A leucine near the end of a helix, with an arginine right beside it, is the landmark of this site on an SCP-2 sterol transfer family protein from Actinomycetes. What should a 66-residue minibinder offer it and its neighbours? However plausible they seem, all structures and binding effects here are predictions, not measurements.

Target: MTAIDDFFADLERRGHEPMLRRLSATVRWDILDGDRTEHRLVRIDHGDLRVAVSDEPADCVIIAERAVCDDVVSGRTSALAALLRGAAAIDGDFELMVLAQRLFPRTSGGSAGRAVAAAGGPPS

Starting binder: SDEEEIEELIKQIKKIAKEKGDDYGLFDDQFFEDLKDGVDSFSDPKVVKLQLKIIKKLLKMVEKVQ

In silico complex, binder last:
């Protein structure tokens, strides 16, 4: 019933991401919530997507507090941006974390997106 | 400085991504806005050093991705 639950359910329904068709790997999200950790495993098999609630080993594990994960699945930030801020951590293959961002929505830039348009110069 | 090096490396990443193409559709304007937002959030020297390590890894990834 959360935004995180909705995102992973929608990812399972998508079933396939053509831009990842050359990738076979597993990426696990460890979502920290007080004393508990939720685990969401994304299996990518030549672009085919499966999602499970599982703490099995993965090629890349992304660790963040629930609030940070909410921001990522909502498109307010990215996993890479969160990592750069120190709000997320990874274990395993860094390149997989970057590639996995292909699965997440991004609707607007951060705060700079609007400001850059205003500051970056006039319309032609 | 480390901040200046990060800025220069991001410029290099953007240039290389444009030249080599982008098989995964990852290195668009939004990607680089997120990158900028991530590095602009902090001035703590320890965090900036971590950011530099991360940006160097990203450069290596972009240099070898076809």
């Amino acid at each position: 019933m959360t935004a995180i639950d909705d995102f992973f359910a929608d990812l399972e329904r998508r079933g396939h991401e053509p831009m990842l068709r050359r990738l076979s790997a597993t990426v696990r999200w460890d979502i920290l919530d007080g004393d508990r950790t939720e685990h969401r495993l994304v299996r990518i098999d030549h672009g085919d997507l499966r999602v499970a609630v599982s703490d099995e080993p993965a090629d890349c594990v992304i660790i963040a507090e629930r609030a940070v994960c909410d921001d990522v699945v909502s498109g307010r930030t990215s996993a890479l941006a969160a990592l750069l801020r120190g709000a997320a951590a990874i274990d395993g293959d860094f390149e997989l974390m970057v590639l996995a961002q292909r699965l997440f929505p991004r609707t607007s830039g951060g705060s700079a997106g609007r400001a850059v348009a205003a500051a970056g110069g006039p319309p032609s | 400085s480390d901040e200046e090096e990060i800025e220069e490396l991001i410029k290099q990443i953007k240039k290389i991504a444009k030249e080599k193409g982008d098989d995964y559709g990852l290195f668009d304007d939004q990607f680089f806005e997120d990158l900028k937002d991530g590095v602009d959030s902090f001035s703590d020297p320890k965090v900036v050093k971590l950011q530099l390590k991360i940006i160097k890894k990203l450069l290596k990834m972009v240099e070898k991705v076809q």

That leucine is target L84. With L80, F94, V98 and L99 it forms a nonpolar surface bordered by R85, R102 and R106. The binder meets it with helices 2 and 3 and nearby loops. Substitutions are always in the binder, residues numbered above 66 are always the target's, and the parent is the best design so far.

Problem. Would F31W+G38E+V39K+Q51F count as affinity maturation?

Solution. No, predicted affinity erodes sharply. The candidate has no reliable pose, so we can only infer why. Lysine puts charge where V39 touches L84, phenylalanine cannot keep Q51's hydrogen bond to the L84 backbone, and the larger residues at 31 and 38 may crowd the interface.

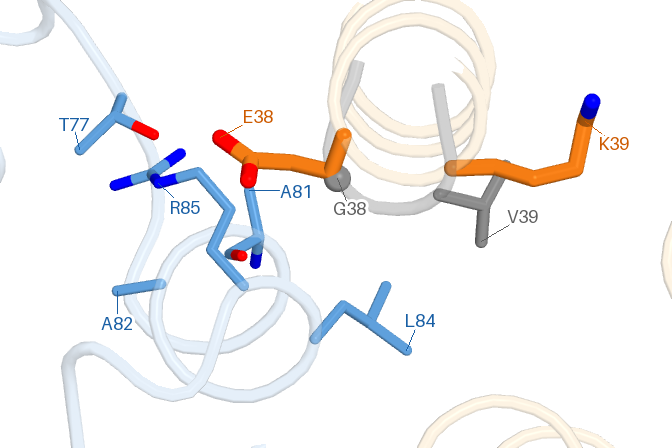
G38E and V39K on the parent's pose near target L84 and R85, with old side chains gray, new ones orange and target residues blue. The close-ups each come from a single predicted structure, whose polar contacts are dashed; a bond that most other predictions lack is treated as absent in the text.

Problem. Does E33S+D34E+F42Y+L50I bind less or more avidly than the parent?

Solution. Less avidly, by prediction. In helix 2, D34 rests on S78 and forms a salt bridge with R106, whereas the longer glutamate hydrogen-bonds to T107 instead. Y42 reaches R85 and binder D28 picks up R106, so the contacts leave the decline unexplained.

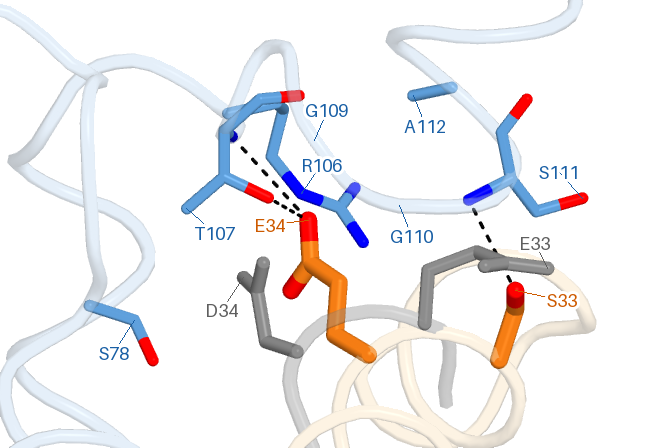
D34E and E33S beside target S78, R106 and T107.

Problem. Is E33Q+S41W+Q51N+M61F likely to strengthen binding?

Solution. No, it is predicted to weaken it. N51 keeps the hydrogen bond to L84, and F61 keeps methionine's neighbours. But W41 loses serine's contact with R85, and binder Q30 and D34 trade R106 for T107, which may contribute.

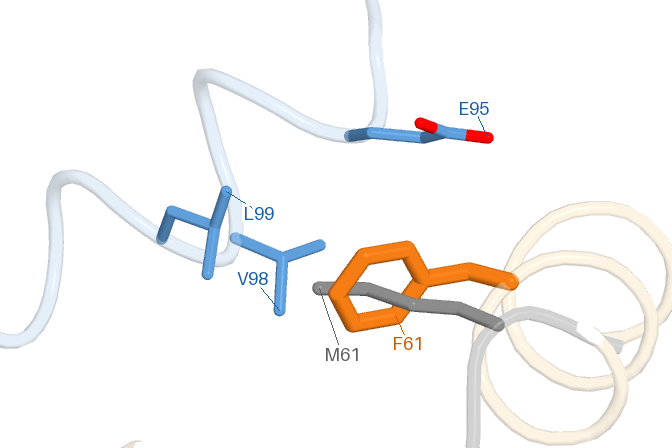
M61F beside target E95, V98 and L99.

Problem. Does F31L+D34N+V39L+V47I raise, lower or preserve binding?

Solution. It raises predicted binding, and this candidate becomes the parent. L31 keeps L80 but lets go of V98. Neutral N34 stays on S78 and exchanges the R106 salt bridge for a hydrogen bond to T107. L39 still touches L84, while I47 only grazes the target. In the binder's loop, G25 takes over the backbone hydrogen bond to R102 from Y24, and D28 pairs with that arginine. Helix 2 and the loop may fit better together, but no single substitution can claim the credit.

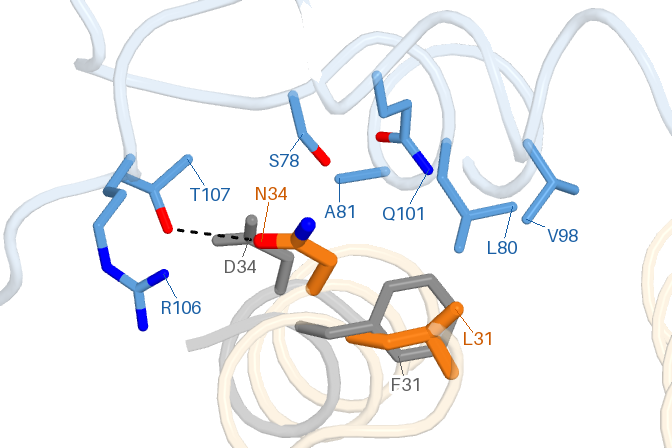
D34N and F31L near target S78, L80 and T107.

Problem. What does Y24K+L50D+K57H+M61Y do to affinity?

Solution. It reduces predicted affinity. K24 loses tyrosine's contact with target R22, H57 stays on F94, and Y61 adds L99. One suspect is D50, which puts a charge where leucine brushes L83 and G86.

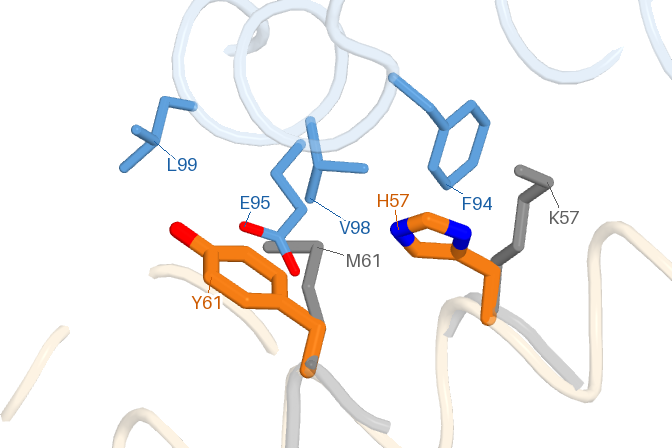
M61Y and K57H near target F94, E95, V98 and L99.

Problem. Does D37S+L50P+K57Q+K64E give the target a stronger partner?

Solution. No, a weaker one in the prediction. D37 hydrogen-bonds to T77 and pairs with R85, and short, neutral serine does neither. Reversing the charge at 64 removes the salt bridge to E95, and proline may distort helix 3 even though Q57 still reaches F94.

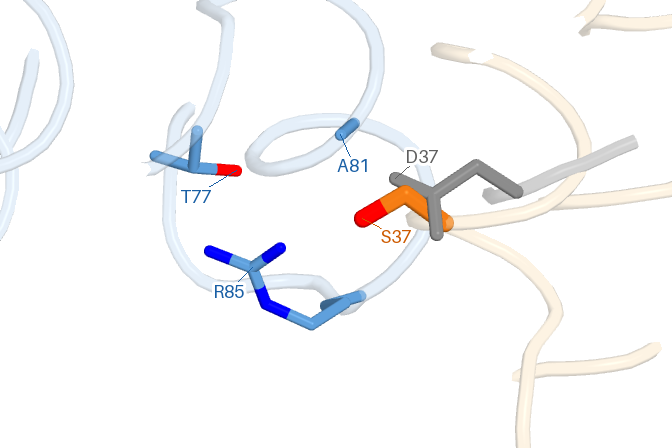
D37S beside target T77, A81 and R85.

Problem. Would Y24E+G38T mature affinity?

Solution. No, computed affinity erodes. E24 leaves target R22. T38 gains contact with L84 and R85, but binder N34 loses S78, and D37 loses T77 and A81. A side chain in glycine's place may nudge helix 2 off its seat.

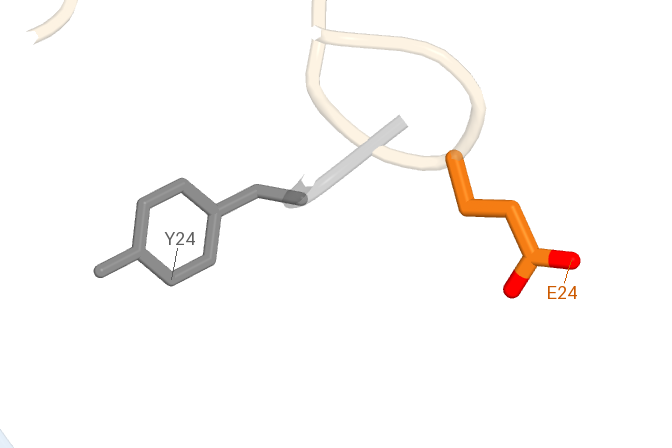
Y24E with the parent laid onto the candidate's pose, and no target residue close enough to draw.

Problem. Is L31F+N34D+D40E+I47V a less or more avid binder than the parent?

Solution. Less avid, as modelled. Three substitutions restore starting residues, and position 40 has no steady contact either way. F31 touches only L80, as leucine does, while D34 loses T107 without regaining R106. This supports L31, N34 and I47 as a group.

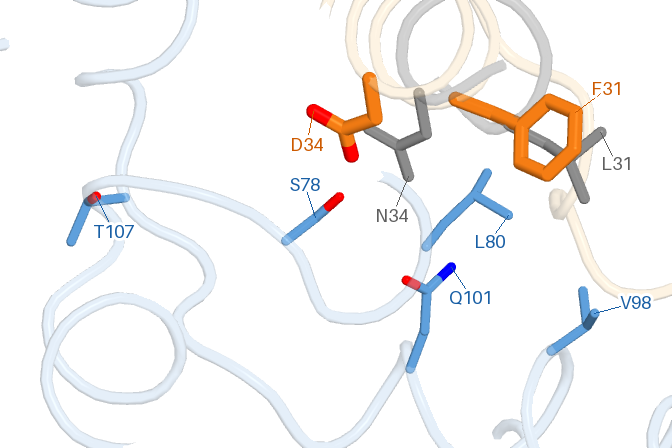
N34D and L31F near target S78, L80 and T107.

Problem. Is D22L+L35I likely to strengthen binding?

Solution. Yes, that is the prediction, and both substitutions carry forward. Position 22, in a loop, has no steady contact before or after. In helix 2, isoleucine at 35 shifts its contact from L80 to L84, while binder L39 draws back. The side chain's earlier branch may suit this spot, though an indirect effect of L22 is also possible.

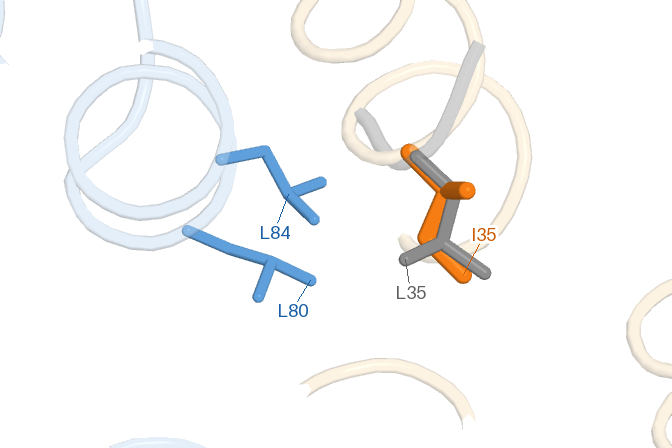
L35I beside target L80 and L84.

Problem. Does L26T+L39I+V48I+M61F raise, lower or preserve binding?

Solution. It lowers predicted binding greatly. L26 covers V98 and L99, but the smaller, polar threonine reaches only L99, and neighbouring G25 loses its hydrogen bond to R102. F61 adds L99, and positions 39 and 48 change little. A loosened loop is a plausible cause.

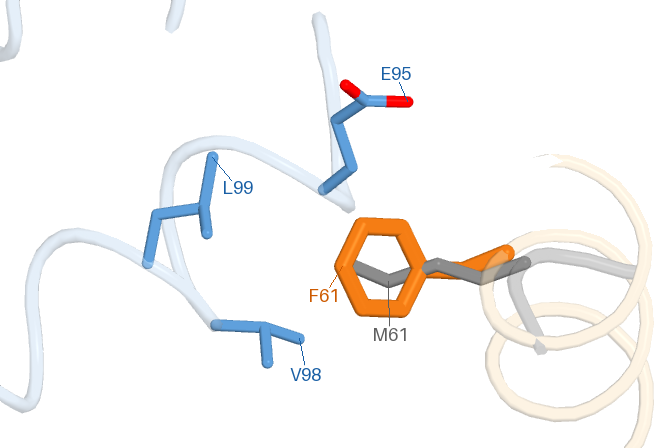
M61F near target E95, V98 and L99.

Problem. What does Q12E+S41G do to affinity?

Solution. It sharply reduces predicted affinity, leaving no dependable pose. Neither residue touches the target steadily in the parent, so contacts offer no explanation. Glycine might make the loop after helix 2 too flexible, or the new charge might unsettle helix 1.

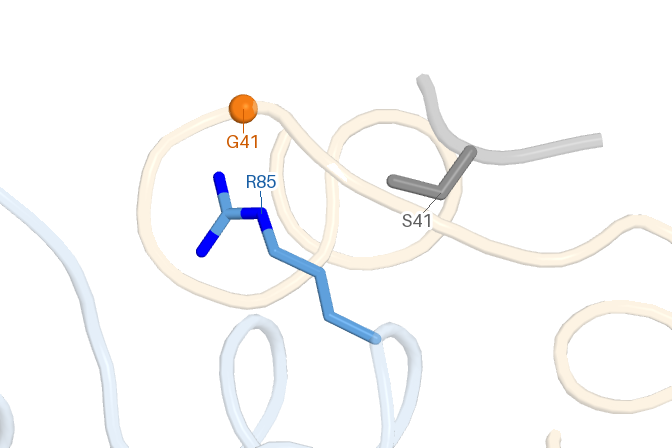
S41G on the parent's pose, near target R85.

Problem. Does L26I+N34K+I55M+M61Q make a stronger partner than the parent?

Solution. No, a much weaker one is predicted, with no trustworthy pose. Lysine replaces the asparagine that bonds to T107 and brings positive charge near R106. Glutamine puts a polar group by V98, and isoleucine changes the shape that covers V98 and L99. Any of these could matter.

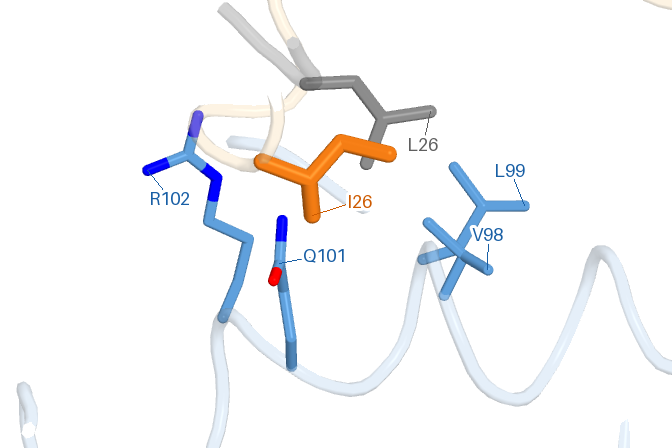
L26I on the parent's pose, near target V98, L99 and R102.

Problem. Would L39N+M61F be an affinity-maturing change?

Solution. No, modelled affinity erodes severely, and the pose is uncertain. Earlier candidates with F61 keep a pose, which casts suspicion on N39. Although L39 only skims L84, its nonpolar bulk may support the binder's own fold.

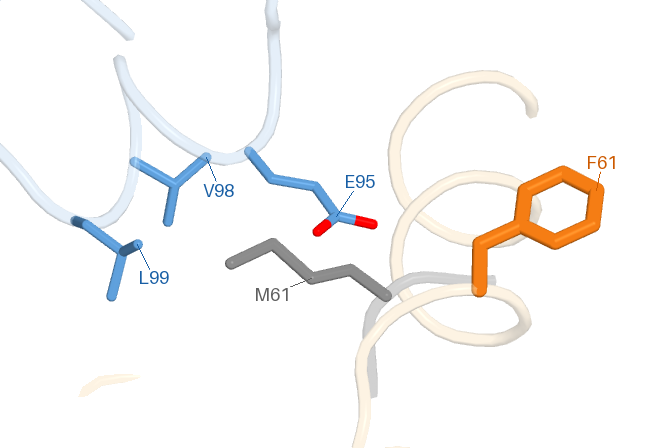
M61F on the parent's pose, beside target E95, V98 and L99.

Problem. Does Q30L+D37Q+G38D+M61V bind less or more avidly?

Solution. Far less avidly, by prediction. Leucine cannot keep Q30's hydrogen bond to T107, and Q37 abandons T77, A81 and R85. D38 takes up R85 and V61 adds F94, but the pose shifts and binder G25 and D28 both lose R102. Moving the acid along by one residue appears to be no rescue.

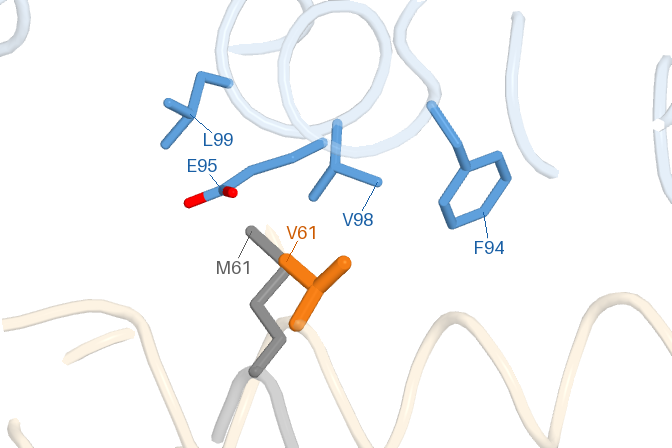
M61V near target F94, E95, V98 and L99.

Problem. Is L50M+M61V likely to strengthen binding?

Solution. No, it probably weakens it, according to the prediction. M50 reaches L84 and G86, and V61 adds F94, yet G25 again loses R102. That loss, or valine's poorer fit in a helix, may outweigh the added packing.

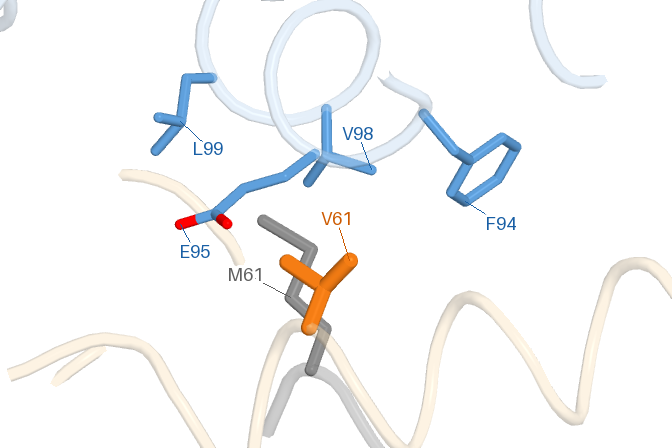
M61V beside target F94, E95, V98 and L99.

Problem. Does D28S+L31I+I47F+K57P raise, lower or preserve binding?

Solution. It lowers predicted binding steeply, and no convincing pose emerges. Serine cannot form D28's salt bridge with R102, phenylalanine may crowd R85, and proline probably disrupts helix 3 where K57 lies against F94.

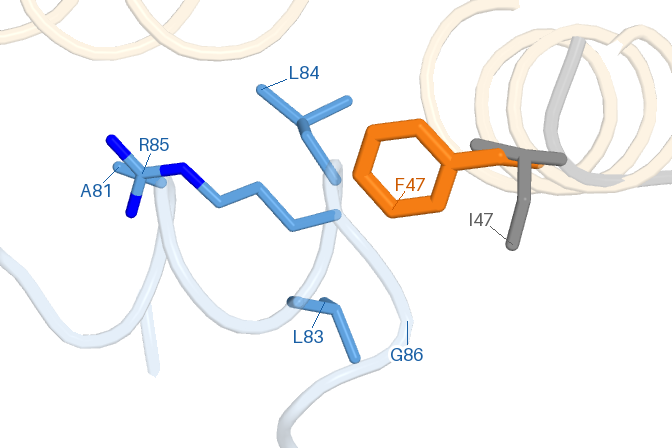
I47F on the parent's pose, near target L84, R85 and G86.

Problem. What does Y24K+F42I+V65M+Q66N do to affinity?

Solution. It raises predicted affinity, and all four substitutions are kept. Positions 24, 65 and 66 have no steady contact before or after. Unlike phenylalanine, I42 settles against R85, plausibly along the nonpolar stem of the arginine. This is the only new contact, though its effect is not isolated.

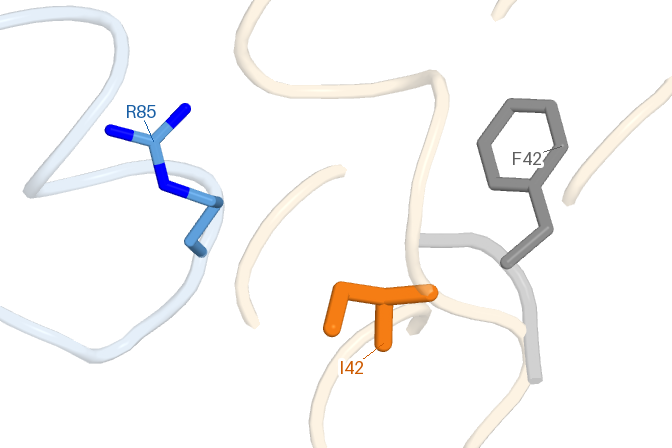
F42I beside target R85.

That candidate is the best overall, with a confidently modelled interface and far better predicted binding than the start.

Final binder: SDEEEIEELIKQIKKIAKEKGLDKGLFDDQLFENIKDGLDSISDPKIVKLQLKIIKKLLKMVEKMN

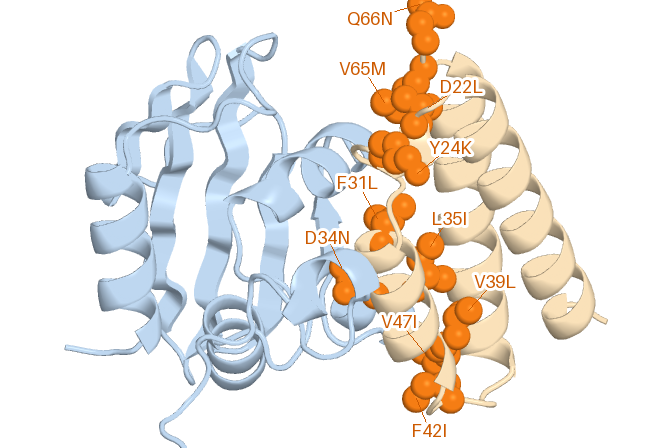
The final complex, with the target pale blue, the binder pale orange and side chains that differ from the start as orange spheres.

So what does this target want? The predictions favor aliphatic side chains on its nonpolar surface: binder L26 on V98 and L99, L31 and I35 on L80, I35, I54 and I55 on L84, L58 on F94 and V98, and M61 on V98. I42 and I47 lie against R85.

Around the edge, they favor matched polar partners. Binder D28 pairs with R102 and R106, D37 with R85, and K64 with E95. The amides Q30 and N34 hydrogen-bond to T107, Q51 to the backbone of L84, and the G25 backbone to R102.

They disfavor candidates with polar residues at 26 or 39, a side chain at 38, glycine at 41, proline in helix 3, a replacement for M61, or no acid at 28 or 37. Since substitutions always come in groups, each warning is an inference, and extra contacts alone do not promise better predicted binding.